Designing a nanobody against a Sphingomonadales glutathione S-transferase

How does a binder grip a surface where oily side chains lie next to charged ones? It must cover the nonpolar groups closely while leaving the charges in contact with water or a polar partner. That is the problem at this site on a glutathione S-transferase family protein from Sphingomonadales, and our binder is a 113-residue nanobody. Every structure and outcome here comes from a structural model, so treat the effects as plausible predictions that no experiment has checked.

Target sequence: MKLYNSIGPSPRIVRMAAAEKGIALDLVEIDIMGGECRRDPYMAEVNPLGALPALETDAGQIITEVLAIGEYFEELVPSPPLIGTTPEKRAEARMWARRIDLGFATPLTLGFRAAEGRPMFEPRLIVAPEEAAPSLKAMAFWTLDFLNRQCAARDYVAGATPTMGDILLLAFVDFAKAVGMDPIGERAWLAAWHARMSARPSAAA

Starting nanobody: QVQLQESGGGLVQPGGSLRLSCAASGTDFDSFAMGWYRQAPGKERELVASILGDRFTSYAESVEGRFTISRDNVKNTLYLQMNSLKPEDTAMYYCRDYTRRSWGQGTQVTVSS

Predicted starting complex, target first:
């Protein structure tokens, strides 16, 4: 199956999830900096939202959104589970993934685009005013404080083993570090968790 | 203003190697991501490789396994190690700073016997 890939945190989430399950991906590189994902043929043939990544299944179906792709992978290769094996465990894993996506990844991304990333994204997207960037980043960092407190008694976000929430969190924590932020700071659980996740072979995917 | 200066191009035989460099100047150079592009005569510029921070890399399928992008944050220099060069790699090579959307002047790579 094929992944429409680029540099950045979101395509990495899919590569990591695939690597955890032993799923092989054929990577098709898309020039995100040159705006390839914002024009045809990409928008017409792959993703009309103009976003990355996109998965093309062996049957030729396009699936976008990293958490939806993670669900698809879980159906294909149930073990090791990244979402959960009972209704309650699946609900919990999904709850944590949504908390991280909405509370950390989204405001972090919006804050980045409004400030450091503005030259790259402003020509292509609606970006928030630059004055909003500190508040958006503060919302993201509050979610890191919340995770650091709530997860303190366990090795991973939702329990004893990693789920999609952990992969999502690692990709965006690493992105924040790469663009000059300090998401770890004094957050002891997050530091230990980051070391555990980074030691996994899939972290290199 | 930040200026980018490519170097290391030249004439090489098929199967040969070259190492391109892209030096960045300016006191505020702090690009989160950089890339290498190439343009062959009569063709559009195409992405060759990208790097986020100092270690997260991505490559065009046509160069995967043959080219390596790297970055020295102390020297503010971007590199492209090009191995197993083919005539199809003949192009003007440009570096790009994603943060500032700036381009270098280019360095010519010619692969012919």
């Amino acid at each position: 199956m094929k992944l429409y890939n680029s540099i950045g945190p979101s395509p990495r989430i899919v590569r990591m999830a695939a690597a955890e399950k032993g799923i092989a991906l054929d990577l098709v590189e898309i020039d995100i900096m040159g705006g390839e994902c914002r024009r045809d043929p990409y928008m017409a043939e792959v993703n009309p939202l103009g976003a990355l990544p996109a998965l093309e299944t062996d049957a030729g179906q396009i699936i976008t959104e990293v958490l939806a792709i993670g669900e698809y992978f879980e159906e294909l290769v149930p073990s090791p589970p990244l979402i959960g094996t009972t209704p309650e465990k699946r609900a919990e894993a999904r709850m944590w993934a949504r908390r991280i996506d909405l509370g950390f990844a989204t405001p972090l991304t919006l804050g980045f685009r409004a400030a450091e990333g503005r030259p790259m994204f402003e020509p292509r997207l609606i970006v928030a005013p630059e004055e909003a960037a500190p508040s958006l980043k503060a919302m993201a960092f509050w979610t890191l404080d919340f995770l650091n407190r709530q997860c303190a008694a366990r090795d991973y976000v939702a329990g004893a083993t990693p789920t999609m929430g952990d992969i999502l969190l690692l990709a965006f924590v690493d992105f924040a570090k790469a663009v000059g932020m300090d998401p770890i700071g004094e957050r002891a659980w997050l530091a230990a968790w980051h070391a555990r996740m980074s030691a996994r072979p899939s972290a290199a995917a | 203003q930040v200026q980018l200066q490519e170097s290391g191009g030249g004439l090489v035989q098929p199967g040969g190697s070259l190492r391109l460099s892209c030096a960045a100047s300016g006191t505020d150079f702090d690009s989160f991501a950089m890339g290498w592009y190439r343009q062959a005569p009569g063709k559009e510029r195409e992405l060759v490789a990208s790097i986020l921070g100092d270690r997260f890399t991505s490559y065009a399928e046509s160069v995967e396994g043959r080219f390596t992008i790297s970055r020295d944050n102390v020297k503010n220099t971007l590199y492209l190690q090009m191995n197993s060069l083919k005539p199809e790699d003949t192009a003007m090579y440009y570096c790009r700073d994603y943060t500032r959307r700036s381009w270098g002047q280019g360095t010519q790579v010619t692969v012919s016997s």

Numbering is sequential along each chain and follows no antibody scheme. At the start, the nanobody's Phe32 in CDR1, the first binding loop, rests against the target's Phe112, Met120 and Val179. CDR2 covers target Ile7 and the helix bearing Asp174, Phe175 and Ala178, while CDR3 reaches Met33, Pro119 and Met120. From the framework, Tyr37 hydrogen-bonds to target Asp31.

Each candidate is made from the incumbent, the best design so far, and compared with it. Swapped residues always belong to the nanobody, and the residues they touch belong to the target.

Candidate 1. Three swaps come together: serine 50 to alanine and tyrosine 59 to phenylalanine in CDR2, and tyrosine 98 to leucine in CDR3. Ser50 lies against Ile7, Tyr59 grazes Glu29, and Tyr98 rests on Met33 and Met120. Predicted affinity falls, and the model finds no reliable binding position. Every swap removes a hydroxyl and one also removes a ring, but we cannot tell which loss matters.

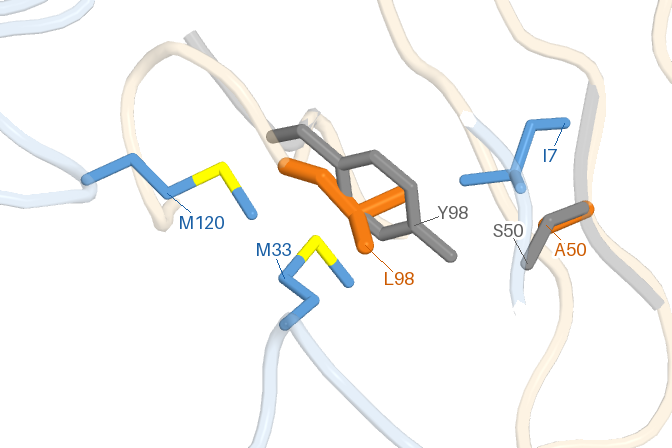
Tyrosine 98 to leucine and serine 50 to alanine, overlaid on the earlier pose near Ile7, Met33 and Met120, with old side chains gray, new ones orange and target residues blue. Only one of the repeated predictions is pictured each time, with dashes for its possible hydrogen bonds; only those that persist from model to model count as bonds in the text.

Candidate 2. In CDR1 we change phenylalanine 32 to proline, replacing the ring that meets Phe112, Met120 and Val179. The modelled interaction gets weaker. Proline keeps only the contact with Val179, probably because its short side chain cannot span the nonpolar patch.

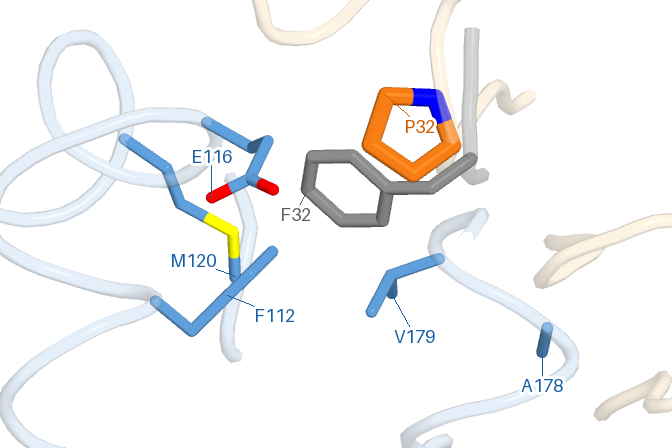
Phenylalanine 32 to proline, with target Phe112, Met120 and Val179.

Candidate 3. The swap is serine 58 to proline in CDR2, where the serine touches Ile7 and hydrogen-bonds to Glu29. This is strongly disfavored by the calculation, and no trustworthy pose emerges. Proline has neither a hydroxyl nor a backbone NH to donate, so it likely forfeits the bond and may distort the local backbone.

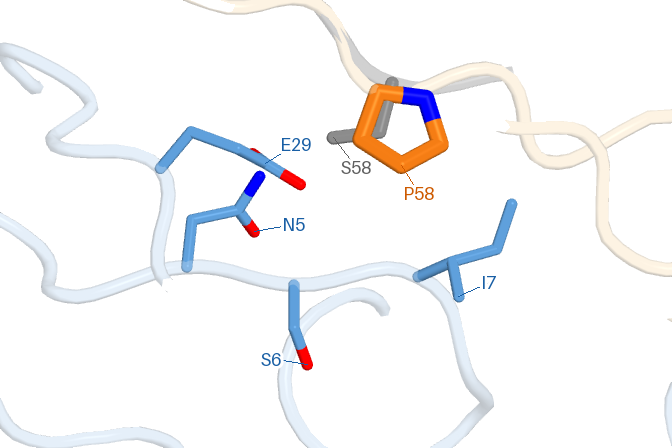
Serine 58 to proline, overlaid on the earlier pose beside target Ile7 and Glu29.

Candidate 4. Next comes arginine 101 to phenylalanine, at a CDR3 position that leans on Pro119. The candidate ranks about level with the incumbent, which stays. The ring meets both Pro119 and Met120, yet the added contact brings no clear benefit.

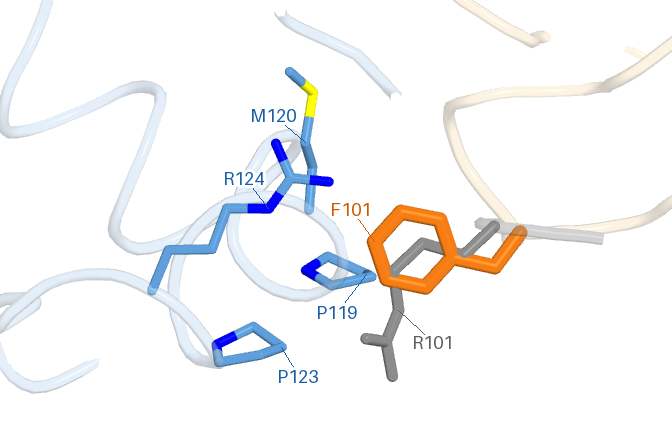
Arginine 101 to phenylalanine, near target Pro119 and Met120.

Candidate 5. We change tyrosine 98 to phenylalanine, taking just the hydroxyl from the CDR3 ring that lies on Met33 and Met120. Predicted affinity falls sharply, and the model cannot place the nanobody with confidence. The hydroxyl seems to matter, although it has no identified hydrogen bond to the target, so the contacts leave the reason open.

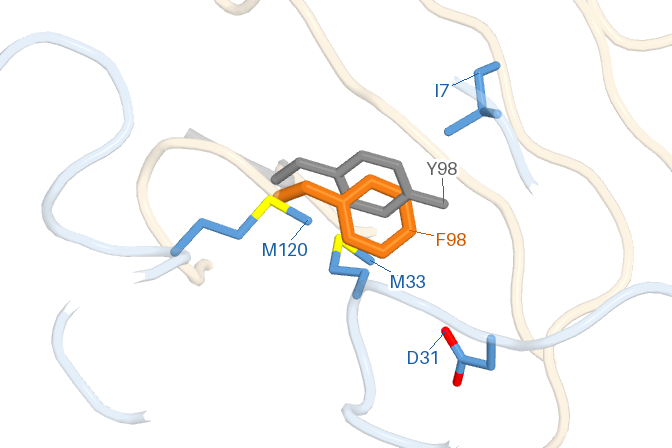
Tyrosine 98 to phenylalanine, overlaid on the earlier pose by target Met33 and Met120.

Candidate 6. Here the swap is leucine 52 to phenylalanine in CDR2. The leucine nestles among Ile7, Phe175 and Ala178. By the score the result is far inferior, and its pose is uncertain. Both side chains are hydrophobic, so shape is the likely problem: a broad, rigid ring may not fit where a branched chain does.

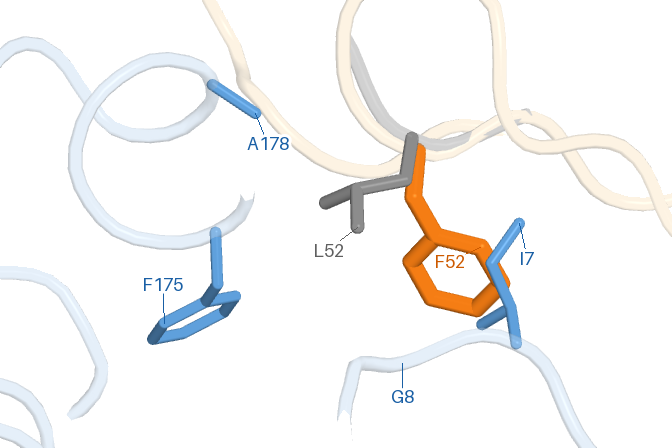
Leucine 52 to phenylalanine, overlaid on the earlier pose among target Ile7, Phe175 and Ala178.

Candidate 7. We change arginine 55 to valine in CDR2, where the arginine only brushes Asp174. Predicted affinity rises, and this becomes the incumbent. Valine itself just skims Arg12 and Asp174, but nanobody Phe56 gains packing on Gly8 and Pro9, and Phe32 on Glu116. Removing a long cation from the neighborhood of target Arg12 may let the loop settle closer.

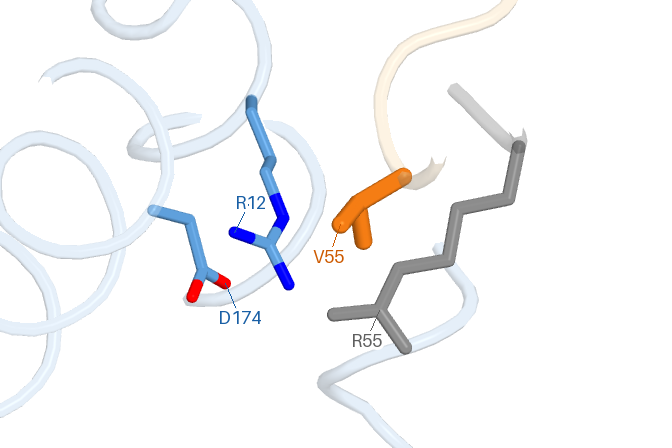
Arginine 55 to valine, with target Arg12 and Asp174.

Candidate 8. With Val55 in place, the swap is arginine 101 to leucine. In this incumbent the CDR3 arginine has only glancing contact with Pro119 and Pro123. The candidate ranks lower. Leucine still grazes Pro119, and nanobody Ala33 picks up Met33. These small shifts do not explain the decline, though neither nonpolar replacement at 101 has helped.

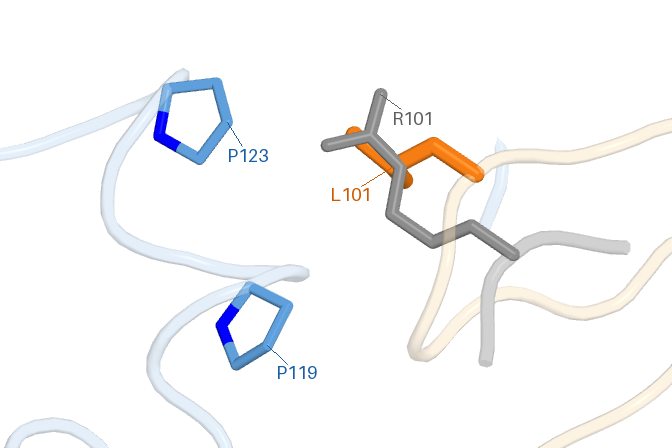
Arginine 101 to leucine, beside target Pro119 and Pro123.

Candidate 9. This combines alanine 33 to tyrosine in CDR1, isoleucine 51 to tyrosine in CDR2 and tyrosine 98 to phenylalanine in CDR3. Ala33 and Ile51 lightly touch Met120 and Ile7, respectively, while Tyr98 presses on Met33. The modelled interaction gets much weaker, with no dependable pose. Phe98 was damaging alone in candidate 5 and may suffice here, so we learn little about the two new tyrosines.

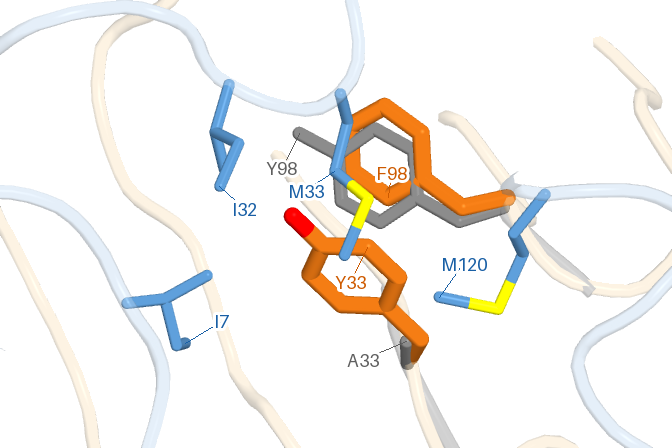
Alanine 33 to tyrosine and tyrosine 98 to phenylalanine, overlaid on the earlier pose near target Ile7, Met33 and Met120.

Candidate 10. In CDR3 we change threonine 99 to valine, at a position that skims Pro119 and Met120. The calculation favors the swap, and Val99 joins Val55 in the incumbent. Contact stays light, now including Glu116. Valine has nearly the shape of threonine with a methyl in place of the hydroxyl, which plausibly suits the nonpolar proline and methionine.

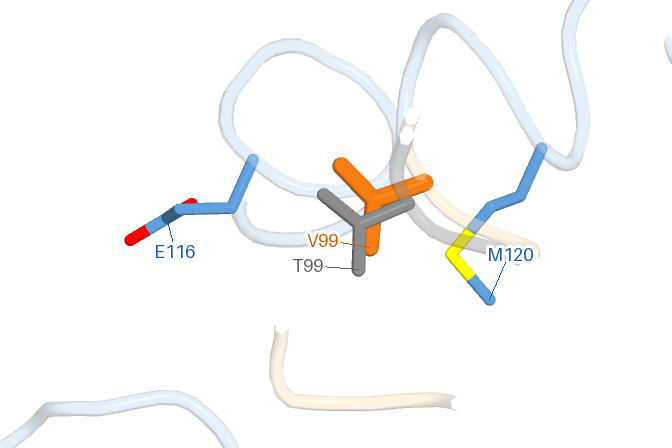
Threonine 99 to valine, with target Glu116 and Met120.

Candidate 11. The swaps are phenylalanine 32 to tyrosine in CDR1, with isoleucine 51 to valine and tyrosine 59 to aspartate in CDR2. Phe32 sits against Phe112, Glu116, Met120 and Val179, while Ile51 brushes Ile7 and Tyr59 brushes Glu29. The candidate ranks far lower. Yet Tyr32 keeps the packing and adds hydrogen bonds to the backbone of Glu116 and Gly117, and the other two positions keep their light contacts. Asp59 may repel Glu29, but no swap is isolated. New hydrogen bonds do not guarantee a better design.

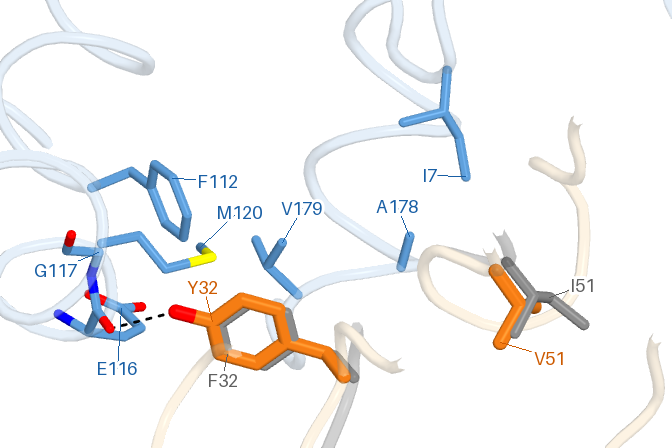
Phenylalanine 32 to tyrosine and isoleucine 51 to valine, with target Ile7, Phe112, Glu116, Gly117 and Met120.

Candidate 12. We change glycine 53 to valine, where CDR2 passes lightly over Ala178. Predicted affinity drops steeply, and the model settles on no convincing arrangement. There may be no room for a side chain here, or the loop may need backbone angles that only glycine adopts easily.

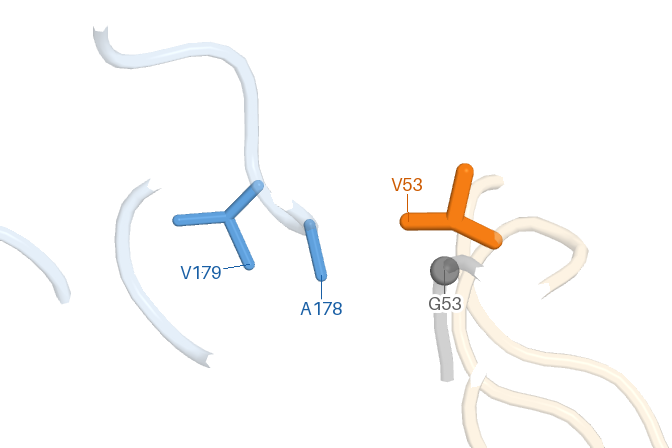
Glycine 53 to valine, next to target Ala178 and Val179.

Candidate 13. Three CDR2 residues change: serine 50 to aspartate, isoleucine 51 to valine and serine 58 to arginine. Both serines lie on Ile7, Ile51 grazes it, and Ser58 also bonds to Glu29. The combination is heavily disfavored by the calculation and yields no reliable pose. Although arginine could in principle pair with Glu29, crowding two charges around Ile7 is probably costly. The individual effects cannot be separated.

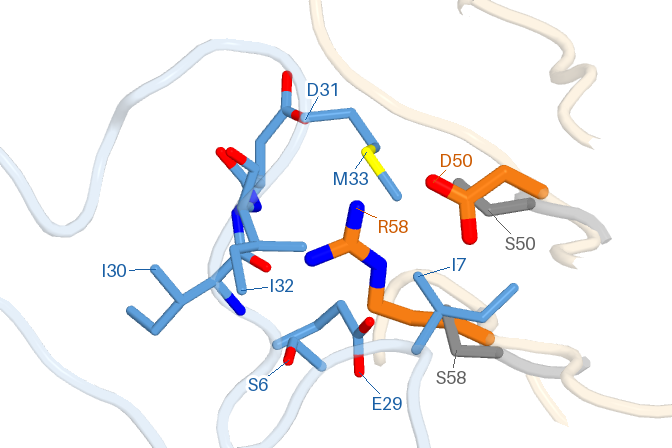
Serine 58 to arginine and serine 50 to aspartate, overlaid on the earlier pose near target Ile7, Glu29 and Asp31.

Candidate 14. The single swap is serine 50 to arginine, at the CDR2 position tucked against Ile7. The modelled interaction becomes far weaker, and the placement is again uncertain. A long, charged side chain probably cannot fit here, even with acidic target residues nearby. Small size may not be enough either, since the candidate carrying alanine also lost ground, albeit with other swaps.

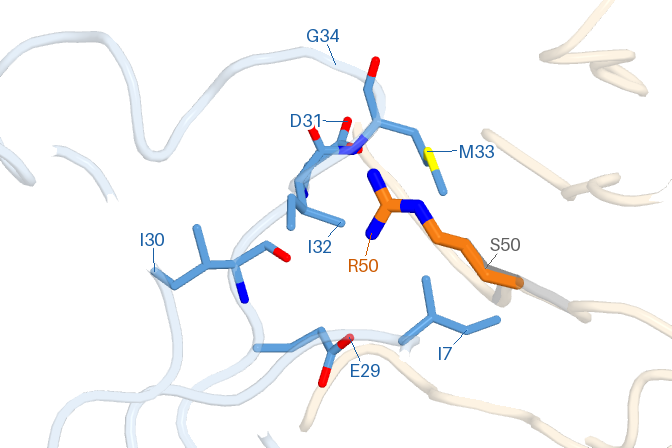
Serine 50 to arginine, overlaid on the earlier pose by target Ile7, Glu29 and Asp31.

Candidate 15. We change serine 58 to threonine, adding a methyl to the CDR2 residue that touches Ile7 and bonds to Glu29. This is much inferior by the score. Threonine keeps both interactions, but nanobody Ser50 loses its packing on Ile7. The methyl may shift how the loop sits in this design, though that is a small change for so large a drop.

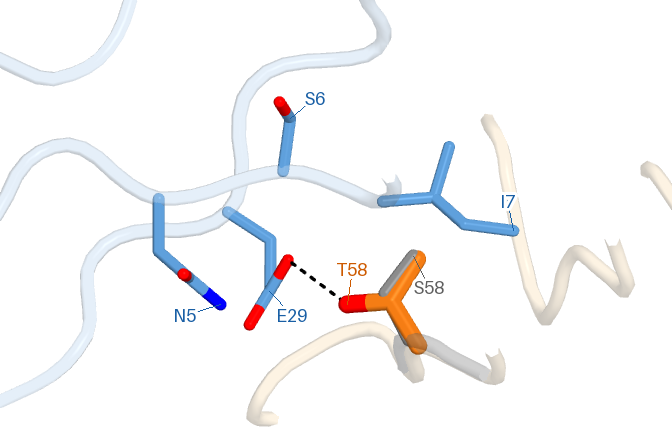
Serine 58 to threonine, with target Ile7 and Glu29.

Candidate 16. The swap is glycine 53 to methionine, at the CDR2 position just touching Ala178. The candidate ranks far below the incumbent and has no credible pose. Flexible methionine fares like branched valine, which supports the inference that this spot needs glycine's small size or backbone freedom.

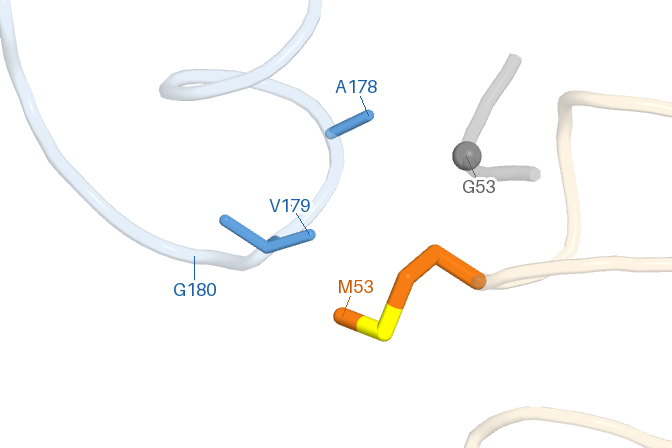
Glycine 53 to methionine, near target Ala178, Val179 and Gly180.

Candidate 17. We combine phenylalanine 29 to serine and aspartate 30 to asparagine in CDR1 with serine 58 to threonine in CDR2. Neither CDR1 residue has a lasting contact with the target, while Ser58 meets Ile7 and bonds to Glu29. Predicted affinity rises, and all three swaps enter the incumbent. Thr58 keeps the bond and packs against Ser6, Ile7 and Glu29, and nanobody Ala33 and Val99 now rest on Met120. Ser29 and Asn30 still make no steady contact. Since Thr58 alone did badly in this same background, one or both CDR1 swaps evidently matter, perhaps by changing the loop's shape.

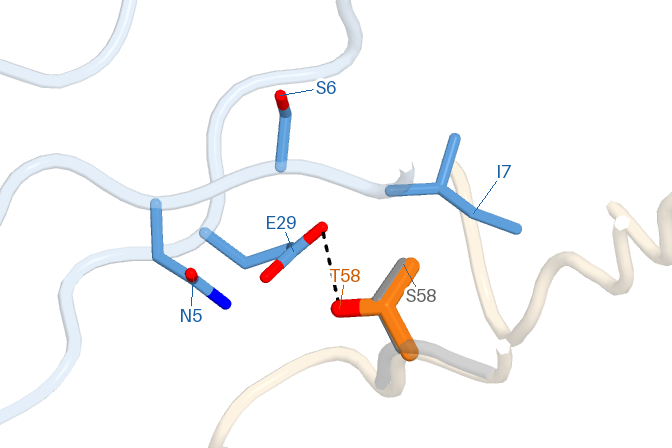
Serine 58 to threonine, with target Ser6, Ile7 and Glu29.

Candidate 18. We change arginine 101 to asparagine in CDR3, where the arginine skims Pro119 and Pro123. Predicted affinity is essentially unchanged, and the incumbent stays. Asparagine makes no steady contact, while nanobody Leu52 gains packing on Ala178 and Ala33 loses it on Met120. Position 101 appears peripheral, with no need for a positive charge.

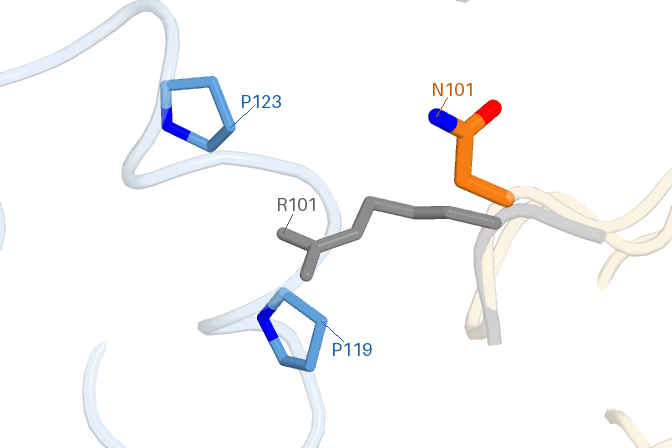
Arginine 101 to asparagine, beside target Pro119 and Pro123.

The best design overall is candidate 17, carrying Ser29, Asn30, Val55, Thr58 and Val99. It ranks far higher than the starting nanobody, and the model is confident in its interface.

Final nanobody: QVQLQESGGGLVQPGGSLRLSCAASGTDSNSFAMGWYRQAPGKERELVASILGDVFTTYAESVEGRFTISRDNVKNTLYLQMNSLKPEDTAMYYCRDYVRRSWGQGTQVTVSS

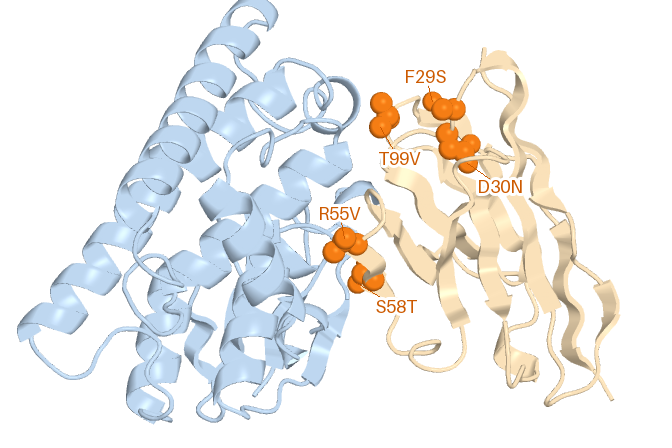
The whole final complex, with the target pale blue, the nanobody pale orange and the side chains that differ from the start as orange spheres.

What does this target want from a binder? The predictions favor close nonpolar cover of two regions. Around target Ile7 and Phe175, that means a small serine at nanobody position 50, a branched leucine at 52 and glycine at 53. Beside them, the ring of Phe56 stretches from target Ile7, Gly8, Pro9 and Arg12 to Asp174, Phe175 and Ala178, although it is never itself varied. Around target Phe112, Met120 and Val179, the model favors an aromatic ring at 32, with Ala33 and Val99 helping to cover Met120. Position 98 should keep its tyrosine, hydroxyl included, against target Met33, and valine is preferred to arginine at 55.

The target's acidic residues are met by neutral hydroxyls. Nanobody Tyr37 bonds to Asp31, with Leu47 packed alongside, and position 58 bonds to Glu29. Threonine is favored at 58 only in the company of the CDR1 swaps to Ser29 and Asn30.

The calculations argue against proline at 32 or 58, arginine at 50, phenylalanine at 52 or 98, and added bulk at 53, and they find no gain from the swaps at 101. They favor a snug fit over larger side chains, with each swap judged in the context of the whole nanobody.